Student: The target is the DUF1090 domain-containing protein from Marinobacter.

Target sequence: MISANTSTPHRLTSKDVPMNRTAITLSACVLTLAYFAPAQANDNPLCAAKEADIQQQMDTARQQGNSHRVDGLQEALDGLRSNCTDDKLLSDAEDNLQESMEEVKERREELNEAVQDGDMDKVEKRRKKLDEATDELEAHTRELNALRKDRH

Starting binder: SVESLFRQVERAARRDSPEAAELSRRLFRALPERGPITPGDRRRLRRLASMSSGDPRAFLEVVANM

Structure prediction before any mutation:
Amino acid sequence: MISANTSTPHRLTSKDVPMNRTAITLSACVLTLAYFAPAQANDNPLCAAKEADIQQQMDTARQQGNSHRVDGLQEALDGLRSNCTDDKLLSDAEDNLQESMEEVKERREELNEAVQDGDMDKVEKRRKKLDEATDELEAHTRELNALRKDRH
Amino acid sequence: SVESLFRQVERAARRDSPEAAELSRRLFRALPERGPITPGDRRRLRRLASMSSGDPRAFLEVVANM
């Protein structure tokens, strides 16, 4: 027995309000009354923020005449719209963090081995690789922290 | 030195200094050069995390528990 007809419908999706909110909120006066929708509860506000960011980059690329960049950003936007959820954004950020943690662990082991071997050229190279991996780890940690903070 | 970096991160955390994130990265990169990271090092890193806030705290929590 399914009570699907009691699915409370007051969770509006972004498809019911297909707006370039970031790009046109200030200029909406021309068509304002038709498009002046109240702020809606988005099921995926993190995804909406990422869409806005991509749209901003597309607008910049259009102004620069960079059609290759516009095409690439449009493809990214289409992909985002087709399957983005806040849970997926968080899961992907967590996977990126996990991958960078594994890379840092490997780079640390390689540096430690170079130090034990006394190979100073190798130590220098491994230190640089560890620097790069550590910067990536911090960047992924920052991204995940920001997503968690915005969700709450 | 590693000990100096531990002290620098602690001071930056107490002051909520913008340098805390960079110092935390430097500390974490320096630790393996003196050998494997010890349980004692992990306890110190967790203590530093508890004193920190924002992005430095998030980083220190991750690296302390790797």

Tutor: All structures and binding changes here are computed predictions, unconfirmed by measurement.

Student: What happens with R29K and D55V in the binder?

Tutor: Arg29, on helix 2, forms salt bridges with target Asp131 and Asp135. Asp55, on helix 4, touches target Arg142 and hydrogen-bonds to Asn145. The variant ranks lower than the start, which remains the running best. No reliable bound arrangement emerges. Lysine may bridge the aspartates less well, and valine's side chain cannot hydrogen-bond, so either could be responsible.

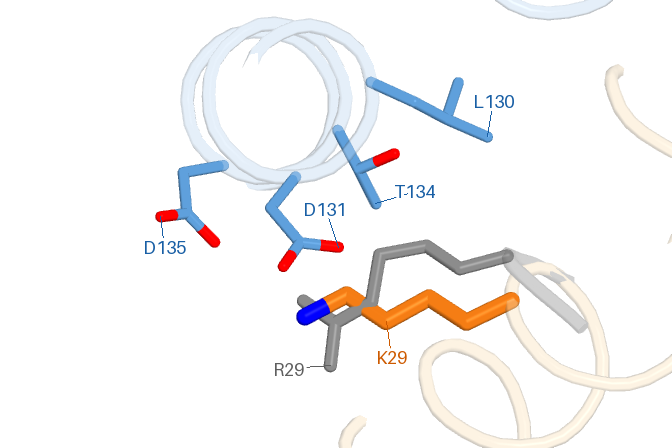
R29K is shown near target Asp131 and Asp135, with the old side chain gray, the new one orange and target residues blue. Throughout, dashed lines are the polar contacts of just the one model drawn; the text follows the consensus of the predictions, so the two can differ.

Student: How about F28L with V62N?

Tutor: Binder Phe28 lies against target Val104, Arg108 and Thr134, and binder Val62 against Leu97 and Met101. Computed binding is essentially unchanged, so the start stays. Leu28 loses the Arg108 contact, while Asn62 keeps valine's partners and adds a hydrogen bond to target Thr141. Small gains and losses may cancel.

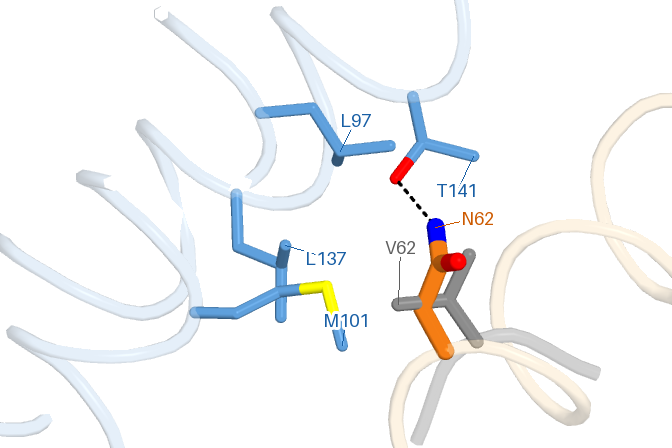
V62N is shown with target Leu97, Met101 and Thr141.

Student: And R29E with I37E?

Tutor: These replace the arginine facing the target's aspartates and a loop isoleucine resting on target Arg108. The result is a poorer predicted binder than the start. Its placement is uncertain, but Glu29 would plausibly repel Asp131 and Asp135. The effect of I37E cannot be separated out.

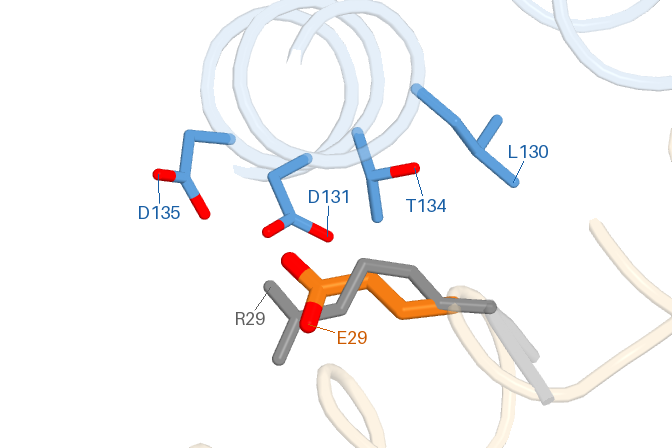
R29E is overlaid on the earlier design's pose, near target Asp131 and Asp135.

Student: What does R25Y do alone?

Tutor: Binder Arg25 touches target Thr134 and forms salt bridges with Asp135 and Glu138. Computed binding goes down from the start. There is no dependable structure to inspect, but this acidic patch probably needs the positive charge that tyrosine lacks.

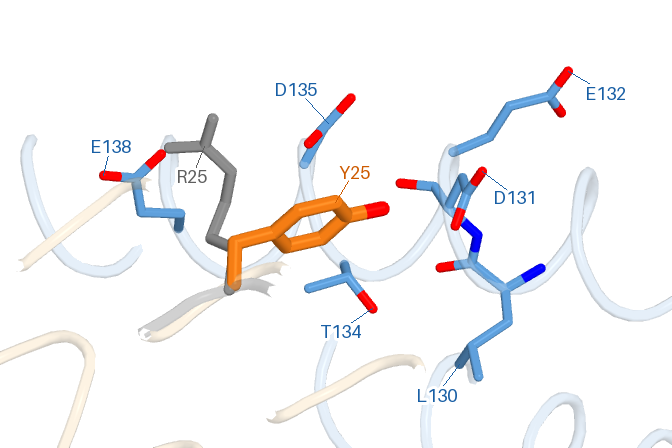
R25Y is overlaid on the earlier design's pose, near target Thr134, Asp135 and Glu138.

Student: What if R29N, D55S and F59H come together?

Tutor: Besides Arg29's salt bridges and Asp55's hydrogen bond, this involves binder Phe59, whose ring sits against target Thr134, Leu137 and Glu138. The calculation strongly disfavors the variant relative to the start and cannot place it reliably. Losing both positive charge and nonpolar surface may undermine the contacts of both helices.

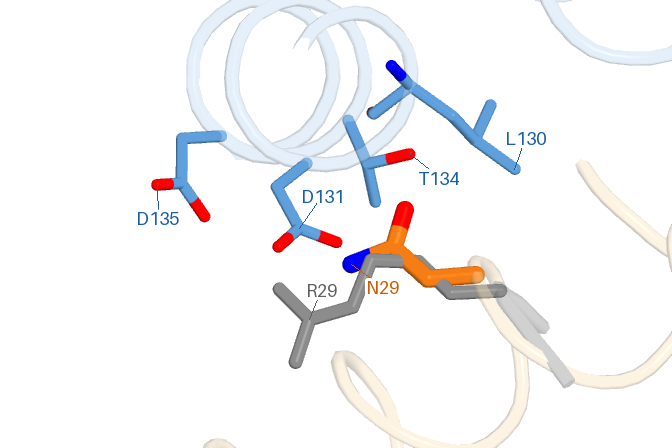
R29N is overlaid on the earlier design's pose, beside target Asp131, Thr134 and Asp135.

Student: What about P32I?

Tutor: Pro32, in the binder's helix 2, touches target Arg108. This variant is a better predicted binder and becomes the running best. Ile32 reaches target Leu130, and its backbone hydrogen-bonds to Arg108, although binder Phe28 and Ile37 lose touch with that arginine. The new nonpolar contact likely helps, and removing proline may also suit the helix.

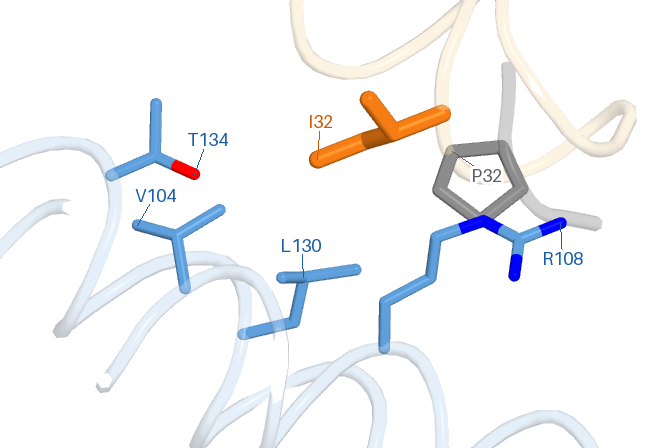
P32I is shown with target Val104, Arg108 and Leu130.

Student: From there, what do R25E, I32P and P36R give?

Tutor: In the running best, Arg25 pairs with target Glu138, Ile32 contacts Leu130 and Arg108, and the binder's loop residue Pro36 only grazes Arg108. The combination ranks lower. Glu25 puts a negative charge beside Glu138, Pro32 gives up Leu130 and the backbone hydrogen bond, and Arg36 finds no lasting partner. Both repulsion and the undoing of P32I probably contribute.

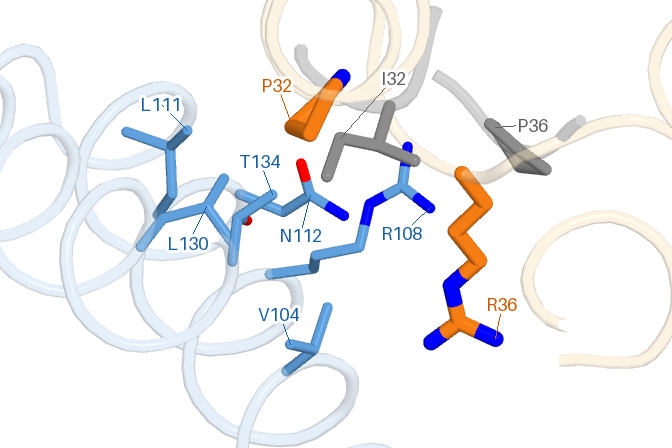
I32P and P36R are shown with target Arg108, Asn112 and Leu130.

Student: How do E33Q, P36A and M66A fare?

Tutor: Binder Glu33 forms a salt bridge with target Arg127 but sits close to the negative Asp131. Pro36 makes little contact, while the binder's terminal Met66 lies across target Met101, Val104 and Lys105. Computed binding goes down sharply from the running best, leaving no trustworthy model of the complex. Losing methionine's long nonpolar chain is a plausible cause, though it is not isolated here.

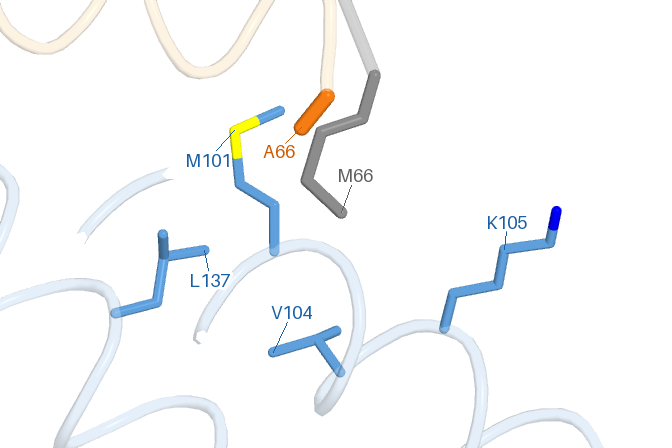
M66A is shown with target Met101, Val104 and Lys105.

Student: What does A58L do?

Tutor: Ala58, on the binder's helix 4, rests against target Asn145. Leucine is disfavored by the calculation. It adds contacts with target Thr141 and Leu144, while binder Arg29 loses its contact with Thr134. The bulkier side chain may shift the fit, but the contacts offer no clear explanation.

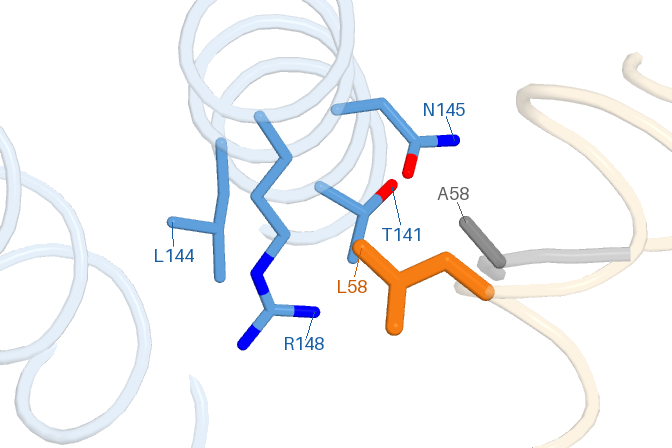
A58L is shown with target Thr141, Leu144 and Asn145.

Student: And P36E with M66L?

Tutor: Again, binder Pro36 skims target Arg108, and binder Met66 spans Met101, Val104 and Lys105. This variant ranks far lower than the running best. Glu36 stays at the margin, while Leu66 no longer reaches Val104. That suggests methionine's length and flexibility matter, although P36E may share the blame.

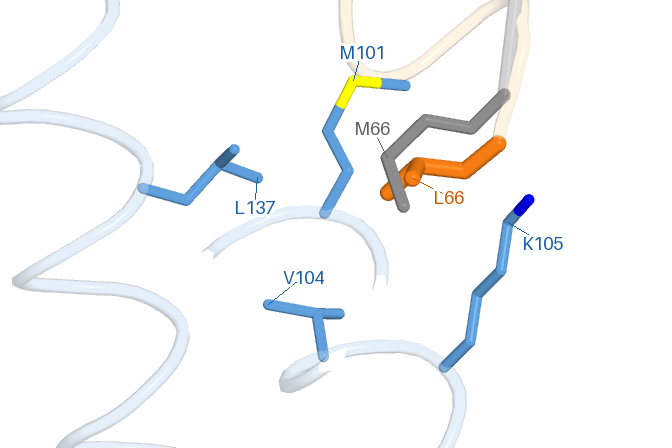
M66L is shown beside target Met101, Val104 and Lys105.

Student: What about R29W, E33D and F59N?

Tutor: Binder Arg29 pairs with the target's aspartates, Glu33 pairs with its Arg127, and Phe59 covers its Leu137 and Glu138. The variant is a much poorer predicted binder, and its contacts cannot be assigned with confidence. Tryptophan lacks the charge, aspartate shortens the reach and asparagine removes the ring, any of which could hurt.

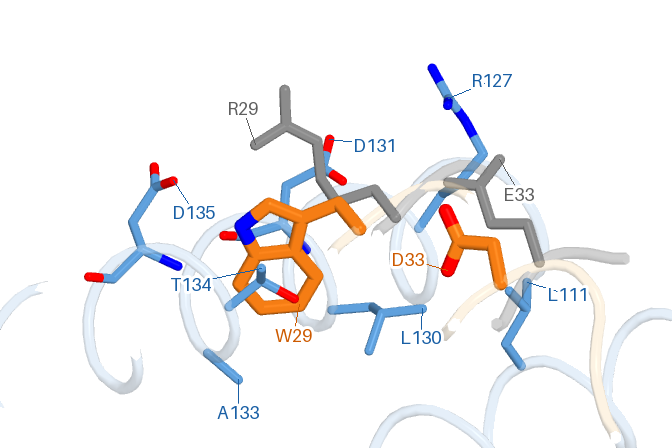
R29W and E33D are overlaid on the earlier design's pose, near target Arg127, Asp131 and Asp135.

Student: What happens when V62S accompanies M66L?

Tutor: In the running best, Val62 touches target Leu97, Met101 and Thr141, adjoining the patch under binder Met66. Computed binding drops steeply, with no convincing bound arrangement. Both mutations may thin the packing around Met101. Since M66L also appears in another strongly disfavored variant, serine's own effect is unclear.

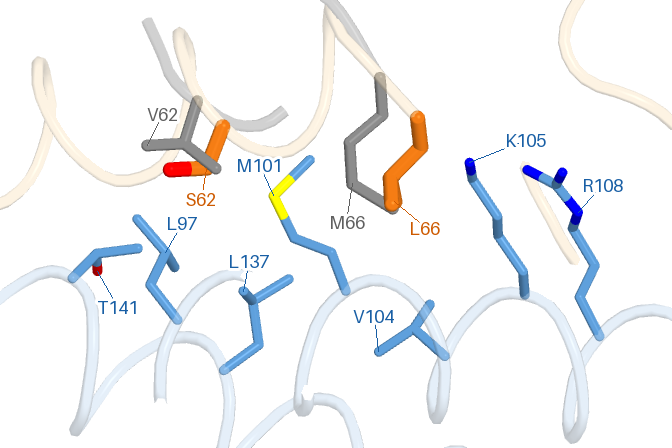
V62S and M66L are shown with target Leu97, Met101, Val104 and Thr141.

Student: How does A58S compare?

Tutor: It adds just a hydroxyl to the alanine facing target Asn145. The variant ranks far lower than the running best. Ser58 keeps that contact and even hydrogen-bonds to Asn145, so the contacts do not explain the loss. Alanine may simply suit this helical site better than either a polar or a bulky residue.

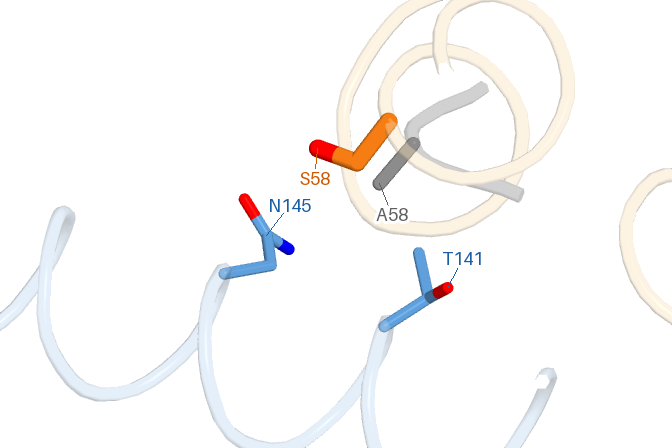
A58S is shown with target Thr141 and Asn145.

Student: And E33Q by itself?

Tutor: Binder Glu33 sits near both the target's positive Arg127 and its negative Asp131. The variant ranks about level with the running best and is not carried forward. Gln33 touches Arg127 and hydrogen-bonds to Asp131, so relief from repulsion may offset the lost salt bridge. This also points to M66A or P36A in the earlier triple mutation.

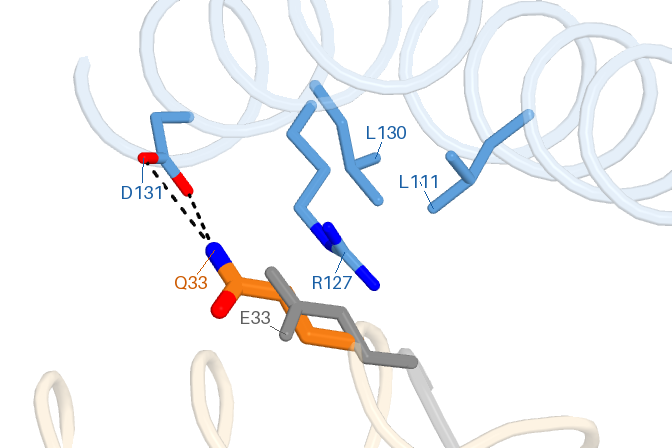
E33Q is shown with target Arg127 and Asp131.

Student: What do F28L, E33R and F59Y do together?

Tutor: Binder Phe28 now touches target Val104 and Thr134, Glu33 has the same mixed neighbors, and Phe59 lies on target Leu137 and Glu138. Computed binding goes up greatly, and all three join P32I in the running best. Arg33 forms a salt bridge with target Asp131. Tyr59 fits against target Glu138, Thr141 and Arg142, hydrogen-bonding to the last, while Leu28 makes only glancing contact. Binder Arg29 also gains a salt bridge to Glu138. Better charge matching and the tyrosine hydroxyl are likely contributors, but no single mutation can take the credit.

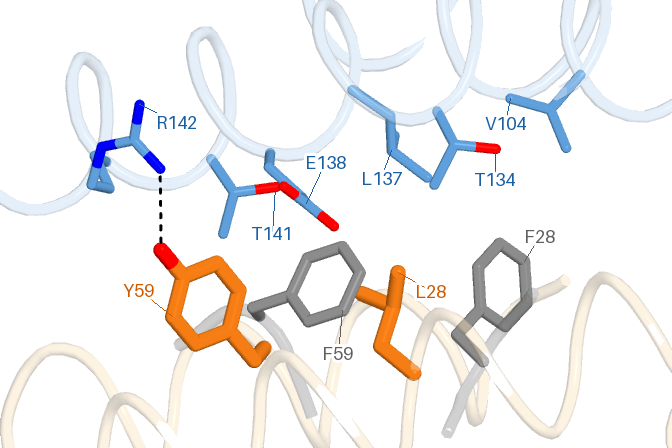
F59Y and F28L are shown with target Thr134, Leu137, Glu138, Thr141 and Arg142.

Student: What about D55E with V62T?

Tutor: Binder Asp55 hydrogen-bonds to target Asn145, and Val62 now contacts target Leu97, Leu137 and Thr141. The pair is favored by the calculation and is carried forward. Glu55 trades the hydrogen bond for contact with target Arg142. Thr62 keeps Leu137 and hydrogen-bonds to Thr141, while binder Leu28 settles against Leu137. Threonine may help by combining valine's branched shape with a hydroxyl, though its effect is not separated from that of D55E.

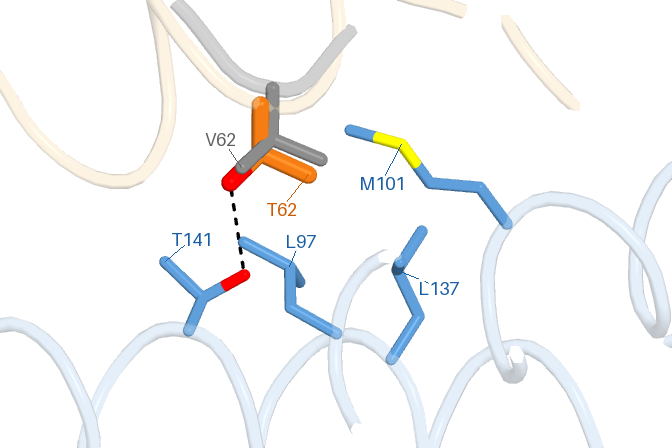
V62T is shown with target Leu97, Leu137 and Thr141.

Student: Which design ranks highest overall?

Tutor: That last variant, carrying F28L, P32I, E33R, D55E, F59Y and V62T. It is a far better predicted binder than the start, with a confidently modelled interface.

Its sequence: SVESLFRQVERAARRDSPEAAELSRRLLRALIRRGPITPGDRRRLRRLASMSSGEPRAYLETVANM

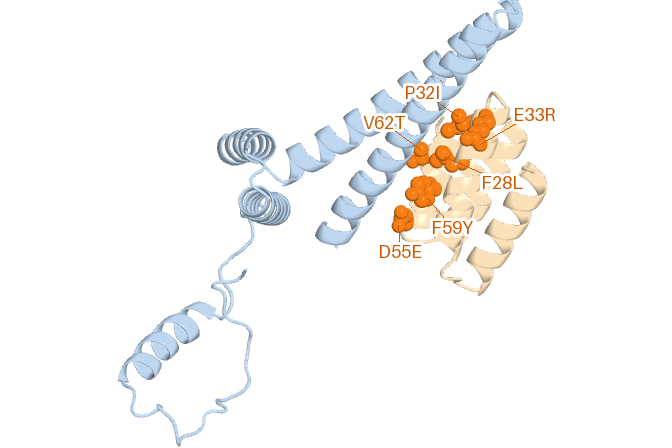
The whole final complex is shown with the target pale blue, the binder pale orange and side chains that differ from the start as orange spheres.

Student: So what does this target want from a binder?

Tutor: On helix 2, the predictions favor arginines at binder positions 25, 29 and 33, facing the target's acidic stripe of Asp131, Asp135 and Glu138. Beside them they favor nonpolar packing, most clearly Ile32 against target Val104 and Leu130, with Leu28 accommodated against target Leu137.

On helix 4, the best design keeps Ala58 small against target Asn145. Its Tyr59 and Thr62 combine packing with hydrogen bonds to target Arg142 and Thr141, respectively, and its Glu55 lies against Arg142. At the binder's end, Met66 covers target Met101, Val104 and Lys105. Several of these preferences rest on combined mutations.

The predictions argue against replacing binder Arg25 or Arg29, placing negative charge opposite the acidic stripe, shortening Met66, or putting leucine or serine at position 58. That position also shows that an added contact or hydrogen bond does not by itself mean better predicted binding.